A tryptophan on a β-strand, flanked by an arginine and a glycine, marked the binding site on the target, a cyclophilin TM1367-like domain-containing protein from an unclassified Desulfotomaculum. The binder was an antibody Fv. All structures and binding outcomes here came from computation, and none was measured.

Target sequence: MKIIIESGASSWQATINQTPTGQLIFEALPFKCTANRWGKEIYFIIPVAADLEPGSTNVVSKGDLGYWPTGNAFCIFFGATPISEGNKIVAASAVNIFGSIAGDLESLDQVADGDEIYVKKA

Starting Fv: VH: QVQLVESGGGVVQPGRSLRLSCAASGFTFSKYSMHWVRQTPDRGLEWVAIIMHDGGIKFYADSVKGRFTISRDNYKNTLYLQMNSLRAEDTAVYFCARDQGPIFPSGYLDYWGQGTLVTVSS VL: DIQMTQSPSTLSASVGDRVTITCRASQSINNQLAWYQQKPGKAPKLLIYKASKLETGVPSRFSGSGSGTEFTLTISGLQPDDFVTYYCLQTGDRFTFGQGTKVEIK

Backbone model:
């Protein structure tokens, strides 16, 4: 399932997987939210409730899309968070990995804390 | 009103241990990540450690990793710093500080205690 | 690790002056920077977060700007209580304070 993430004049394509969380998020699109930064992570609150799934993790990969149940947050990981060590990207809590973002991950760094972010079906 | 009150500072010999406490009131302690920060006249402010609101993840400055342990008791609204194998360079005023939250860590420290002095000397 | 270079170390000024304090990060941190004020014998007080957002209850004579690697705190119309020390804090990769700037009365 393909989606588009937009902020300002920039956009990124992503793929949502077949997990229960992924299906719930896709069905609830579009979202218009305010971005938050946590190092090289962008996150925002979405109107989706889901529990932690088997395979949830707090060590993630570049390009992962994660869902954090406690915060109802859509998370985009594109590099180290403030609590990451070595080559690992460490989330603040375990997340459900529900997709991956494609393309130029480094351009995500232009999204500032407080910027508008828009997520829609492709 | 938010209040943070540190205690447990004192004079100790190198190699010994000390436990600091930070009593929190005026907010829902269990919803906020918490930090320890220390200060000396010659080195200024140095971040020491963070603990997530639920106690799940802890992260330390390299200078204290393996020697210090941050912990919390959300029933007693108390933050702790266990300091082992103390060195002269650990001499500082230690502050507890609240992450701006709630829930999501940001690293912006909006409320601080008054500090407690730790002196490590022969 | 991100290094923060804060300048100047000491700044002399008069009541009513406009002053700027600069922090420079060794790598881009976008807008993940805060400014703190610390009066003698007191804990630091948050003034600015997200590089430019004024914390509740902070006077409007304080303002922050910058993104990426260079950030400024501006105090427009210094008051007697402003002759104290200021620190920046980066939160983009771990947590690093600048060395501080003491603002002294001329």
């Amino acid at each position: 399932m393909k989606i588009i993430i937009e902020s300002g004049a920039s956009s990124w394509q992503a793929t949502i997987n077949q997990t229960p969380t992924g299906q719930l998020i896709f069905e609830a699109l579009p979202f218009k939210c305010t971005a938050n930064r946590w190092g090289k992570e962008i996150y925002f609150i979405i109107p989706v409730a889901a529990d932690l799934e088997p395979g949830s993790t707090n060590v993630v990969s570049k390009g992962d899309l994660g869902y954090w149940p406690t915060g109802n947050a859509f998370c985009i990981f594109f590099g180290a968070t403030p609590i990451s060590e070595g080559n690992k990207i460490v989330a603040a809590s375990a997340v459900n990995i529900f997709g991956s973002i494609a393309g130029d991950l480094e351009s995500l760094d232009q999204v500032a804390d407080g910027d508008e972010i828009y997520v829609k079906k492709a | 009103q938010v209040q943070l009150v540190e205690s447990g500072g004192g004079v100790v010999q190198p190699g010994r241990s000390l436990r600091l406490s930070c009593a929190a009131s005026g907010f829902t302690f269990s919803k906020y990540s918490m930090h320890w920060v220390r200060q000396t006249p010659d080195r200024g402010l140095e971040w020491v450690a963070i603990i997530m609101h639920d106690g799940g993840i802890k992260f330390y400055a390299d200078s204290v990793k393996g020697r210090f342990t941050i912990s919390r008791d959300n029933y007693k609204n108390t933050l702790y710093l266990q300091m082992n194998s103390l060195r002269a360079e650990d001499t500082a005023v230690y502050f507890c500080a609240r992450d701006q939250g709630p829930i999501f860590p940001s690293g912006y420290l909006d409320y601080w205690g008054q500090g407690t002095l730790v002196t490590v000397s022969s | 690790d991100i290094q923060m270079t804060q300048s100047p170390s000491t700044l002399s000024a008069s009541v009513g002056d406009r002053v700027t304090i600069t922090c420079r990060a060794s790598q881009s941190i976008n807008n993940q920077l805060a400014w703190y004020q610390q009066k003698p014998g007191k804990a630091p007080k948050l003034l600015i977060y997200k590089a430019s957002k004024l914390e509740t209850g902070v006077p409007s004579r304080f303002s922050g700007s910058g993104s990426g690697t260079e950030f400024t705190l501006t105090i427009s119309g210094l008051q007697p209580d402003d002759f104290v020390t200021y620190y920046c804090l980066q939160t983009g990769d771990r947590f690093t304070f600048g060395q501080g700037t003491k603002v002294e009365i001329k």

Numbering is sequential along each chain. H: and L: mark the binder's heavy and light chains, and unprefixed residues, such as that tryptophan, Trp38, belong to the target.

## Round 1: L:Asp93

The first swap was L:Asp93 to Tyr, in CDR-L3, where the aspartate only grazed Pro82. The variant's predicted engagement with the target intensified, and it became the running best. The tyrosine packed on Ala80, probably because its ring suited this nonpolar stretch of loop better than a short, charged side chain.

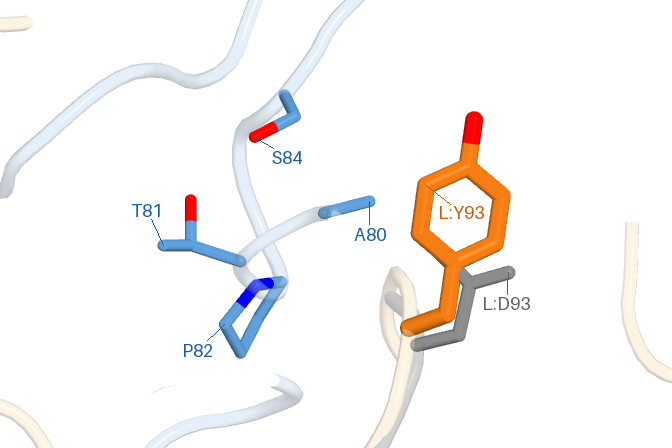
L:Asp93 to Tyr near Ala80 and Pro82, with the old side chain gray, the new one orange and target residues blue. Only one of the repeated predictions is pictured each time, with dashes for its possible hydrogen bonds; the text goes by what most predictions agree on, which may be fewer bonds.

## Round 2: H:His53 and H:Ile103

H:His53 to Phe was paired with H:Ile103 to Leu. The CDR-H2 histidine brushed Trp68 and Thr70, while the CDR-H3 isoleucine rested on Trp68. Predicted affinity increased over the running best, and both swaps were kept. Phenylalanine packed on Trp68 and Thr70, and leucine stayed on Trp68. Fuller hydrophobic cover of the tryptophan may have helped, though neither swap was tested alone.

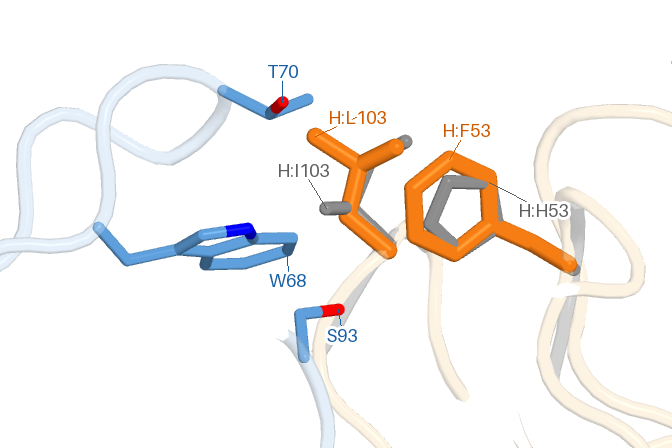
H:His53 to Phe and H:Ile103 to Leu beside Trp68 and Thr70.

## Round 3: H:Ile57 and L:Arg94

H:Ile57 to Tyr came with L:Arg94 to Ser. The isoleucine, in CDR-H2, packed on Asn58, Ala92 and Ser93. The arginine shared a backbone hydrogen bond with Pro82 and also bonded to the Ser84 backbone. Against the running best, the pair sharply lowered predicted affinity and was dropped. Tyrosine kept the isoleucine's partners, but serine lost both bonds. A loosened hold on the Pro82 loop was plausible, as was an ill-fitting tyrosine.

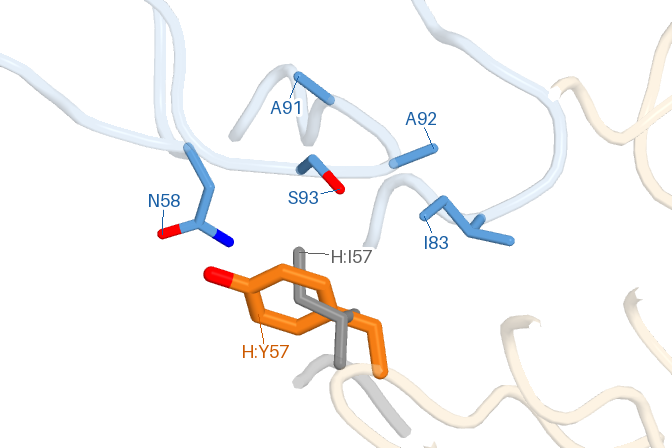
H:Ile57 to Tyr near Asn58, Ala92 and Ser93.

## Round 4: H:Met52 and L:Phe95

The swaps were H:Met52 to Trp and L:Phe95 to Val. The methionine lay against Ala92, and the phenylalanine against Pro82 and Ile83. Modelled engagement faded steeply, leaving the running best unchanged. The variant could not be placed reliably on the target, so its contacts offered no explanation. Crowding by tryptophan or a gap left by valine could only be guessed at.

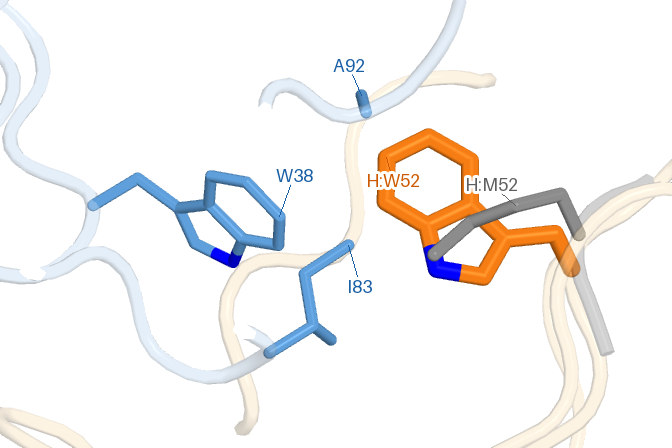
H:Met52 to Trp near Trp38, Ile83 and Ala92.

## Round 5: H:Ile57

H:Ile57 to Pro replaced the side chain lying across Asn58, Ala92 and Ser93. Computed affinity decreased relative to the running best, and the swap was discarded. Proline reached only Ala92. Its ring, tied back to the backbone, probably covered too little of this patch and may have strained CDR-H2.

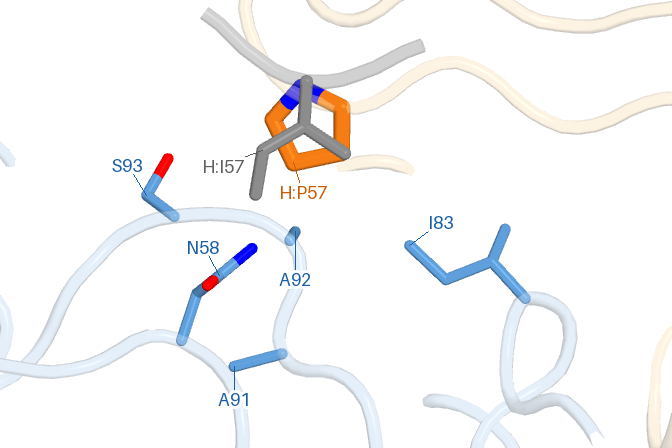
H:Ile57 to Pro near Asn58, Ala92 and Ser93.

## Round 6: H:Ile50 and H:Ile57

H:Ile57 to Pro was repeated with H:Ile50 to Val, at a CDR-H2 position that just touched Ile83. With the running best as baseline, the pair lowered predicted affinity and was set aside. Valine stayed marginal, proline packed on Ile83 and Ala92, and the L:Lys50 salt bridge to Asp113 disappeared. Proline alone had already fared worse, so valine evidently offered no rescue.

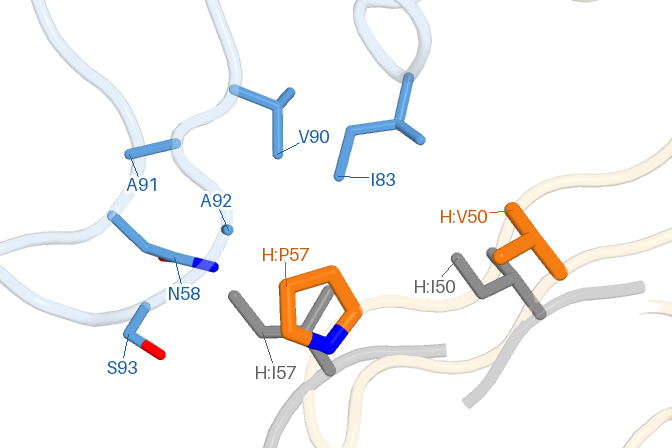
H:Ile50 to Val and H:Ile57 to Pro near Asn58, Ile83 and Ala92.

## Round 7: H:Phe104 and H:Pro105

CDR-H3 took H:Phe104 to Met and H:Pro105 to Asp. The phenylalanine sat among Tyr43, Ile45, Trp68, Gly71 and Ala73. The proline packed on Trp38 and Ala92, with a backbone hydrogen bond to Trp38. Predicted engagement weakened greatly, and neither swap was kept. Methionine retained only Tyr43 and Trp68, while aspartate traded the proline's contacts for a hydrogen bond to Tyr43. Lost packing and a charge in hydrophobic surroundings could both have contributed.

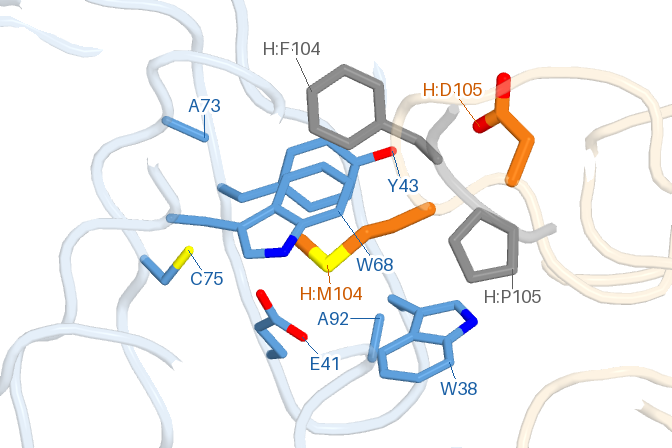
H:Phe104 to Met and H:Pro105 to Asp among Trp38, Tyr43 and Trp68.

## Round 8: H:Pro105

H:Pro105 to Leu was tried alone, at the contact with Trp38 and Ala92. Expected affinity fell below that of the running best, so proline stayed. Leucine preserved the packing and the backbone bond, so the local contacts did not explain the decline. Proline's rigidity may have held CDR-H3 in a useful shape.

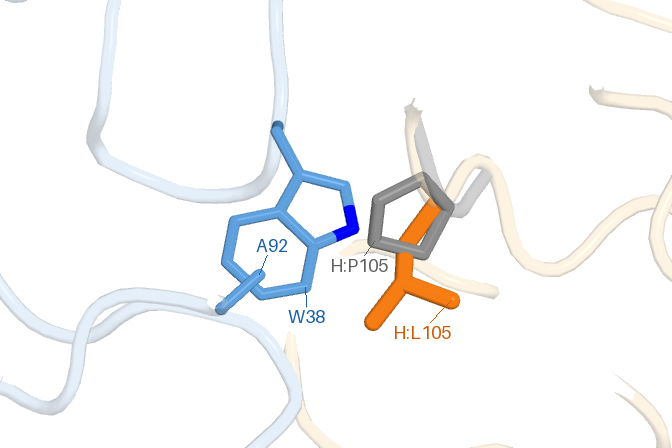
H:Pro105 to Leu beside Trp38 and Ala92.

## Round 9: H:Phe104

H:Phe104 to Leu removed the aromatic ring from the pocket around Tyr43 and Trp68. The swap lowered predicted affinity against the running best and was not kept. Like methionine, leucine touched those aromatics but missed Ile45, Gly71 and Ala73. The longer, flat ring probably filled the pocket better.

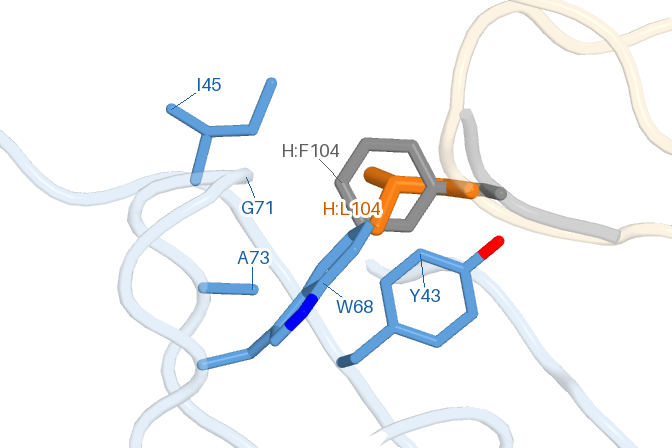
H:Phe104 to Leu among Tyr43, Ile45, Trp68, Gly71 and Ala73.

## Round 10: L:Lys50

L:Lys50 to Asn changed a CDR-L2 residue that packed on Asp113 and formed a salt bridge with it. Modelled engagement remained about steady, and the running best kept its lysine. Asparagine packed on Asp113 and hydrogen-bonded to it, suggesting that a neutral polar partner could stand in for the charge.

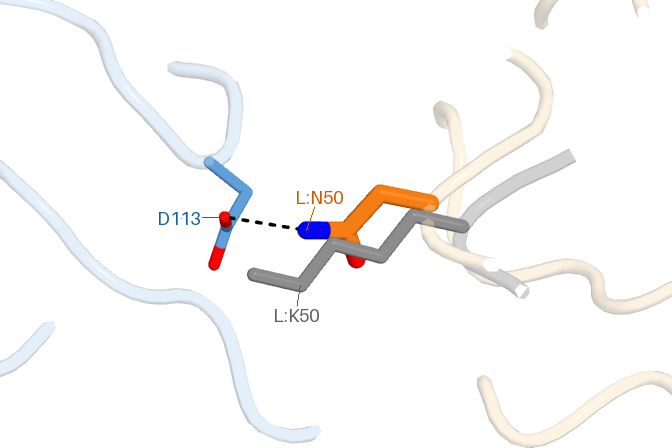
L:Lys50 to Asn beside Asp113.

## Round 11: L:Gly92

L:Gly92 to Tyr added a side chain where CDR-L3 had only skimmed Gly39, Ala80, Thr81 and Pro82. Predicted affinity rose, making this the running best. Tyrosine packed on Gly39 and hydrogen-bonded to Asp109, while L:Gln32 gained packing on Trp38. The ring probably filled open space over the target's glycine, whose backbone has no side chain to shield it.

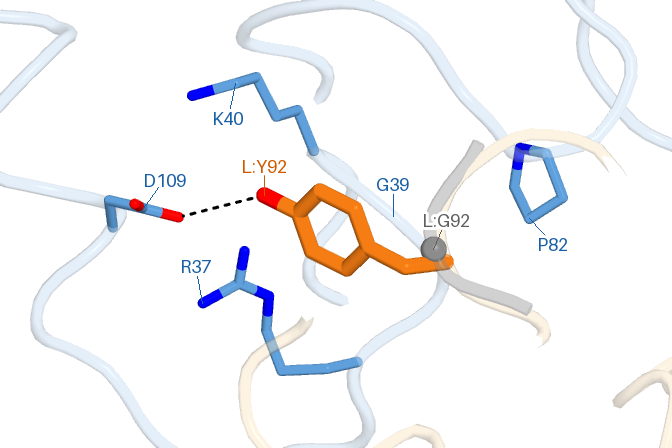
L:Gly92 to Tyr near Gly39 and Asp109.

## Round 12: H:Phe104 and L:Arg94

H:Phe104 to Gln, in the Tyr43 and Trp68 pocket, was combined with L:Arg94 to His, at the backbone bond to Pro82. The pair kept computed affinity near that of the running best and was not adopted. Glutamine reached only Tyr43 and Trp68. Histidine preserved the Pro82 bond and added one to the Ser84 backbone. That gain may have offset poorer pocket filling, or glutamine may simply have been tolerated.

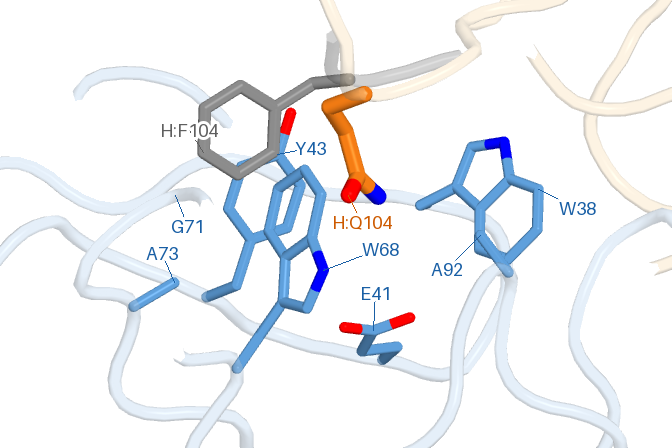
H:Phe104 to Gln near Tyr43, Trp68 and Ala73.

## Round 13: H:Ile50 and H:Pro105

H:Ile50 to Leu accompanied H:Pro105 to Gly. The isoleucine grazed Ile83, and the proline rested on Trp38 and Ala92. Predicted engagement dropped markedly, and both swaps were discarded. Leucine remained peripheral, while glycine kept only the backbone bond to Trp38. H:Phe104 picked up Trp38 and Ala92 but left Ile45, and H:Phe53 left Trp68. This suggested that a more flexible CDR-H3 had rearranged, although leucine's share was unknown.

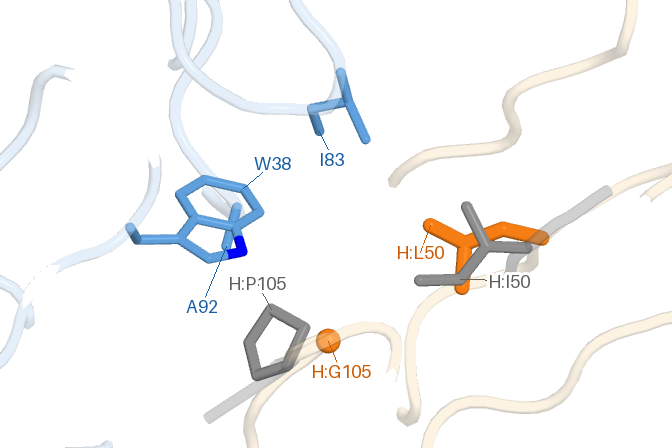
H:Ile50 to Leu and H:Pro105 to Gly near Trp38, Ile83 and Ala92.

## Round 14: H:Ile57 and L:Arg94

H:Ile57 to Val, over Asn58, Ala92 and Ser93, was paired with L:Arg94 to His, beside Pro82. Modelled affinity increased over the running best, and both were carried forward. Valine held Asn58 and Ala92, and histidine again bonded to the Pro82 and Ser84 backbones. A firmer hold on that loop may have helped, but neither swap was isolated. L:Tyr92 lost its bond to Asp109, which therefore seemed dispensable.

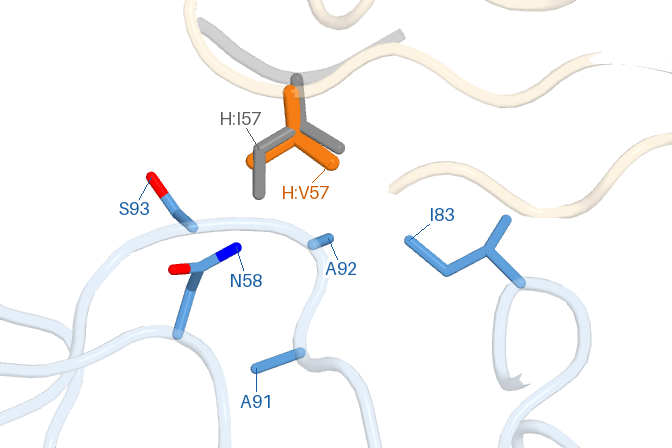
H:Ile57 to Val near Asn58, Ala92 and Ser93.

## Round 15: H:Ile50 and L:Tyr92

H:Ile50 to Gly came with L:Tyr92 to Arg. The isoleucine lightly touched Ile83, and the tyrosine lay on Gly39. Against the running best, the pair greatly lowered predicted affinity and was dropped. Glycine made no lasting contact. Arginine packed on Gly39 and Lys40 and formed a salt bridge with Asp109, but brought its charge close to the positive Arg37 and Lys40. Repulsion there, a cavity at H:Gly50, or both might have been responsible.

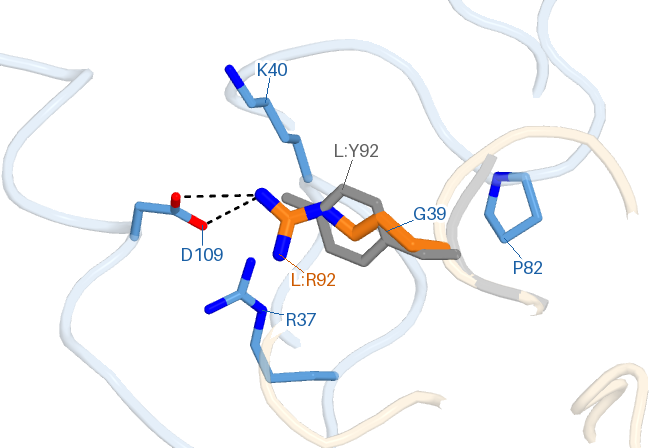
L:Tyr92 to Arg near Arg37, Gly39, Lys40 and Asp109.

## What the predictions favored

The round 14 design was best overall, with a confidently modelled interface and far stronger predicted binding than the start. It carried H:Phe53, H:Val57, H:Leu103, L:Tyr92, L:Tyr93 and L:His94.

Final Fv: VH: QVQLVESGGGVVQPGRSLRLSCAASGFTFSKYSMHWVRQTPDRGLEWVAIIMFDGGVKFYADSVKGRFTISRDNYKNTLYLQMNSLRAEDTAVYFCARDQGPLFPSGYLDYWGQGTLVTVSS VL: DIQMTQSPSTLSASVGDRVTITCRASQSINNQLAWYQQKPGKAPKLLIYKASKLETGVPSRFSGSGSGTEFTLTISGLQPDDFVTYYCLQTYYHFTFGQGTKVEIK

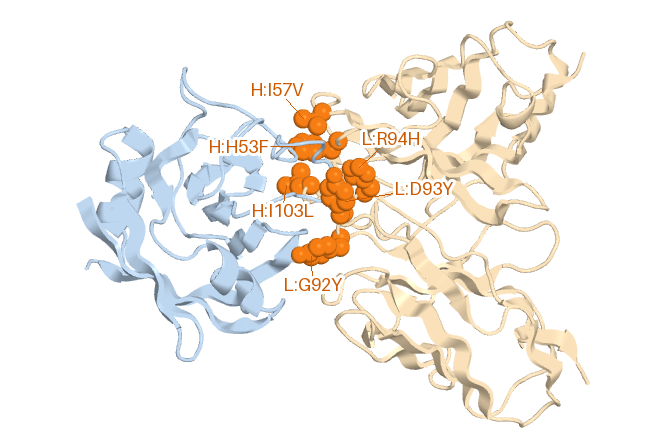
The final complex, with the target pale blue, the binder pale orange and side chains that differ from the start as orange spheres.

The predictions favored hydrophobic cover of the target's aromatics: H:Phe104 in the Tyr43 and Trp68 pocket, H:Phe53 and H:Leu103 over Trp68, and rigid H:Pro105 against Trp38. Ala92 was met by H:Met52 and a small branched side chain, H:Val57. In CDR-L3, they favored tyrosines over Gly39 and Ala80, backbone bonds from L:His94 to Pro82 and Ser84, and L:Phe95 on Pro82 and Ile83. Asp113 accepted either lysine or asparagine as its partner.

The changes to avoid, on these predictions, were replacing H:Pro105, putting leucine in place of H:Phe104, and putting proline in place of H:Val57. Paired swaps also warned, less certainly, against bulk at H:Met52, trimming H:Ile50, L:His94 or L:Phe95, and placing positive charge beside Arg37 and Lys40.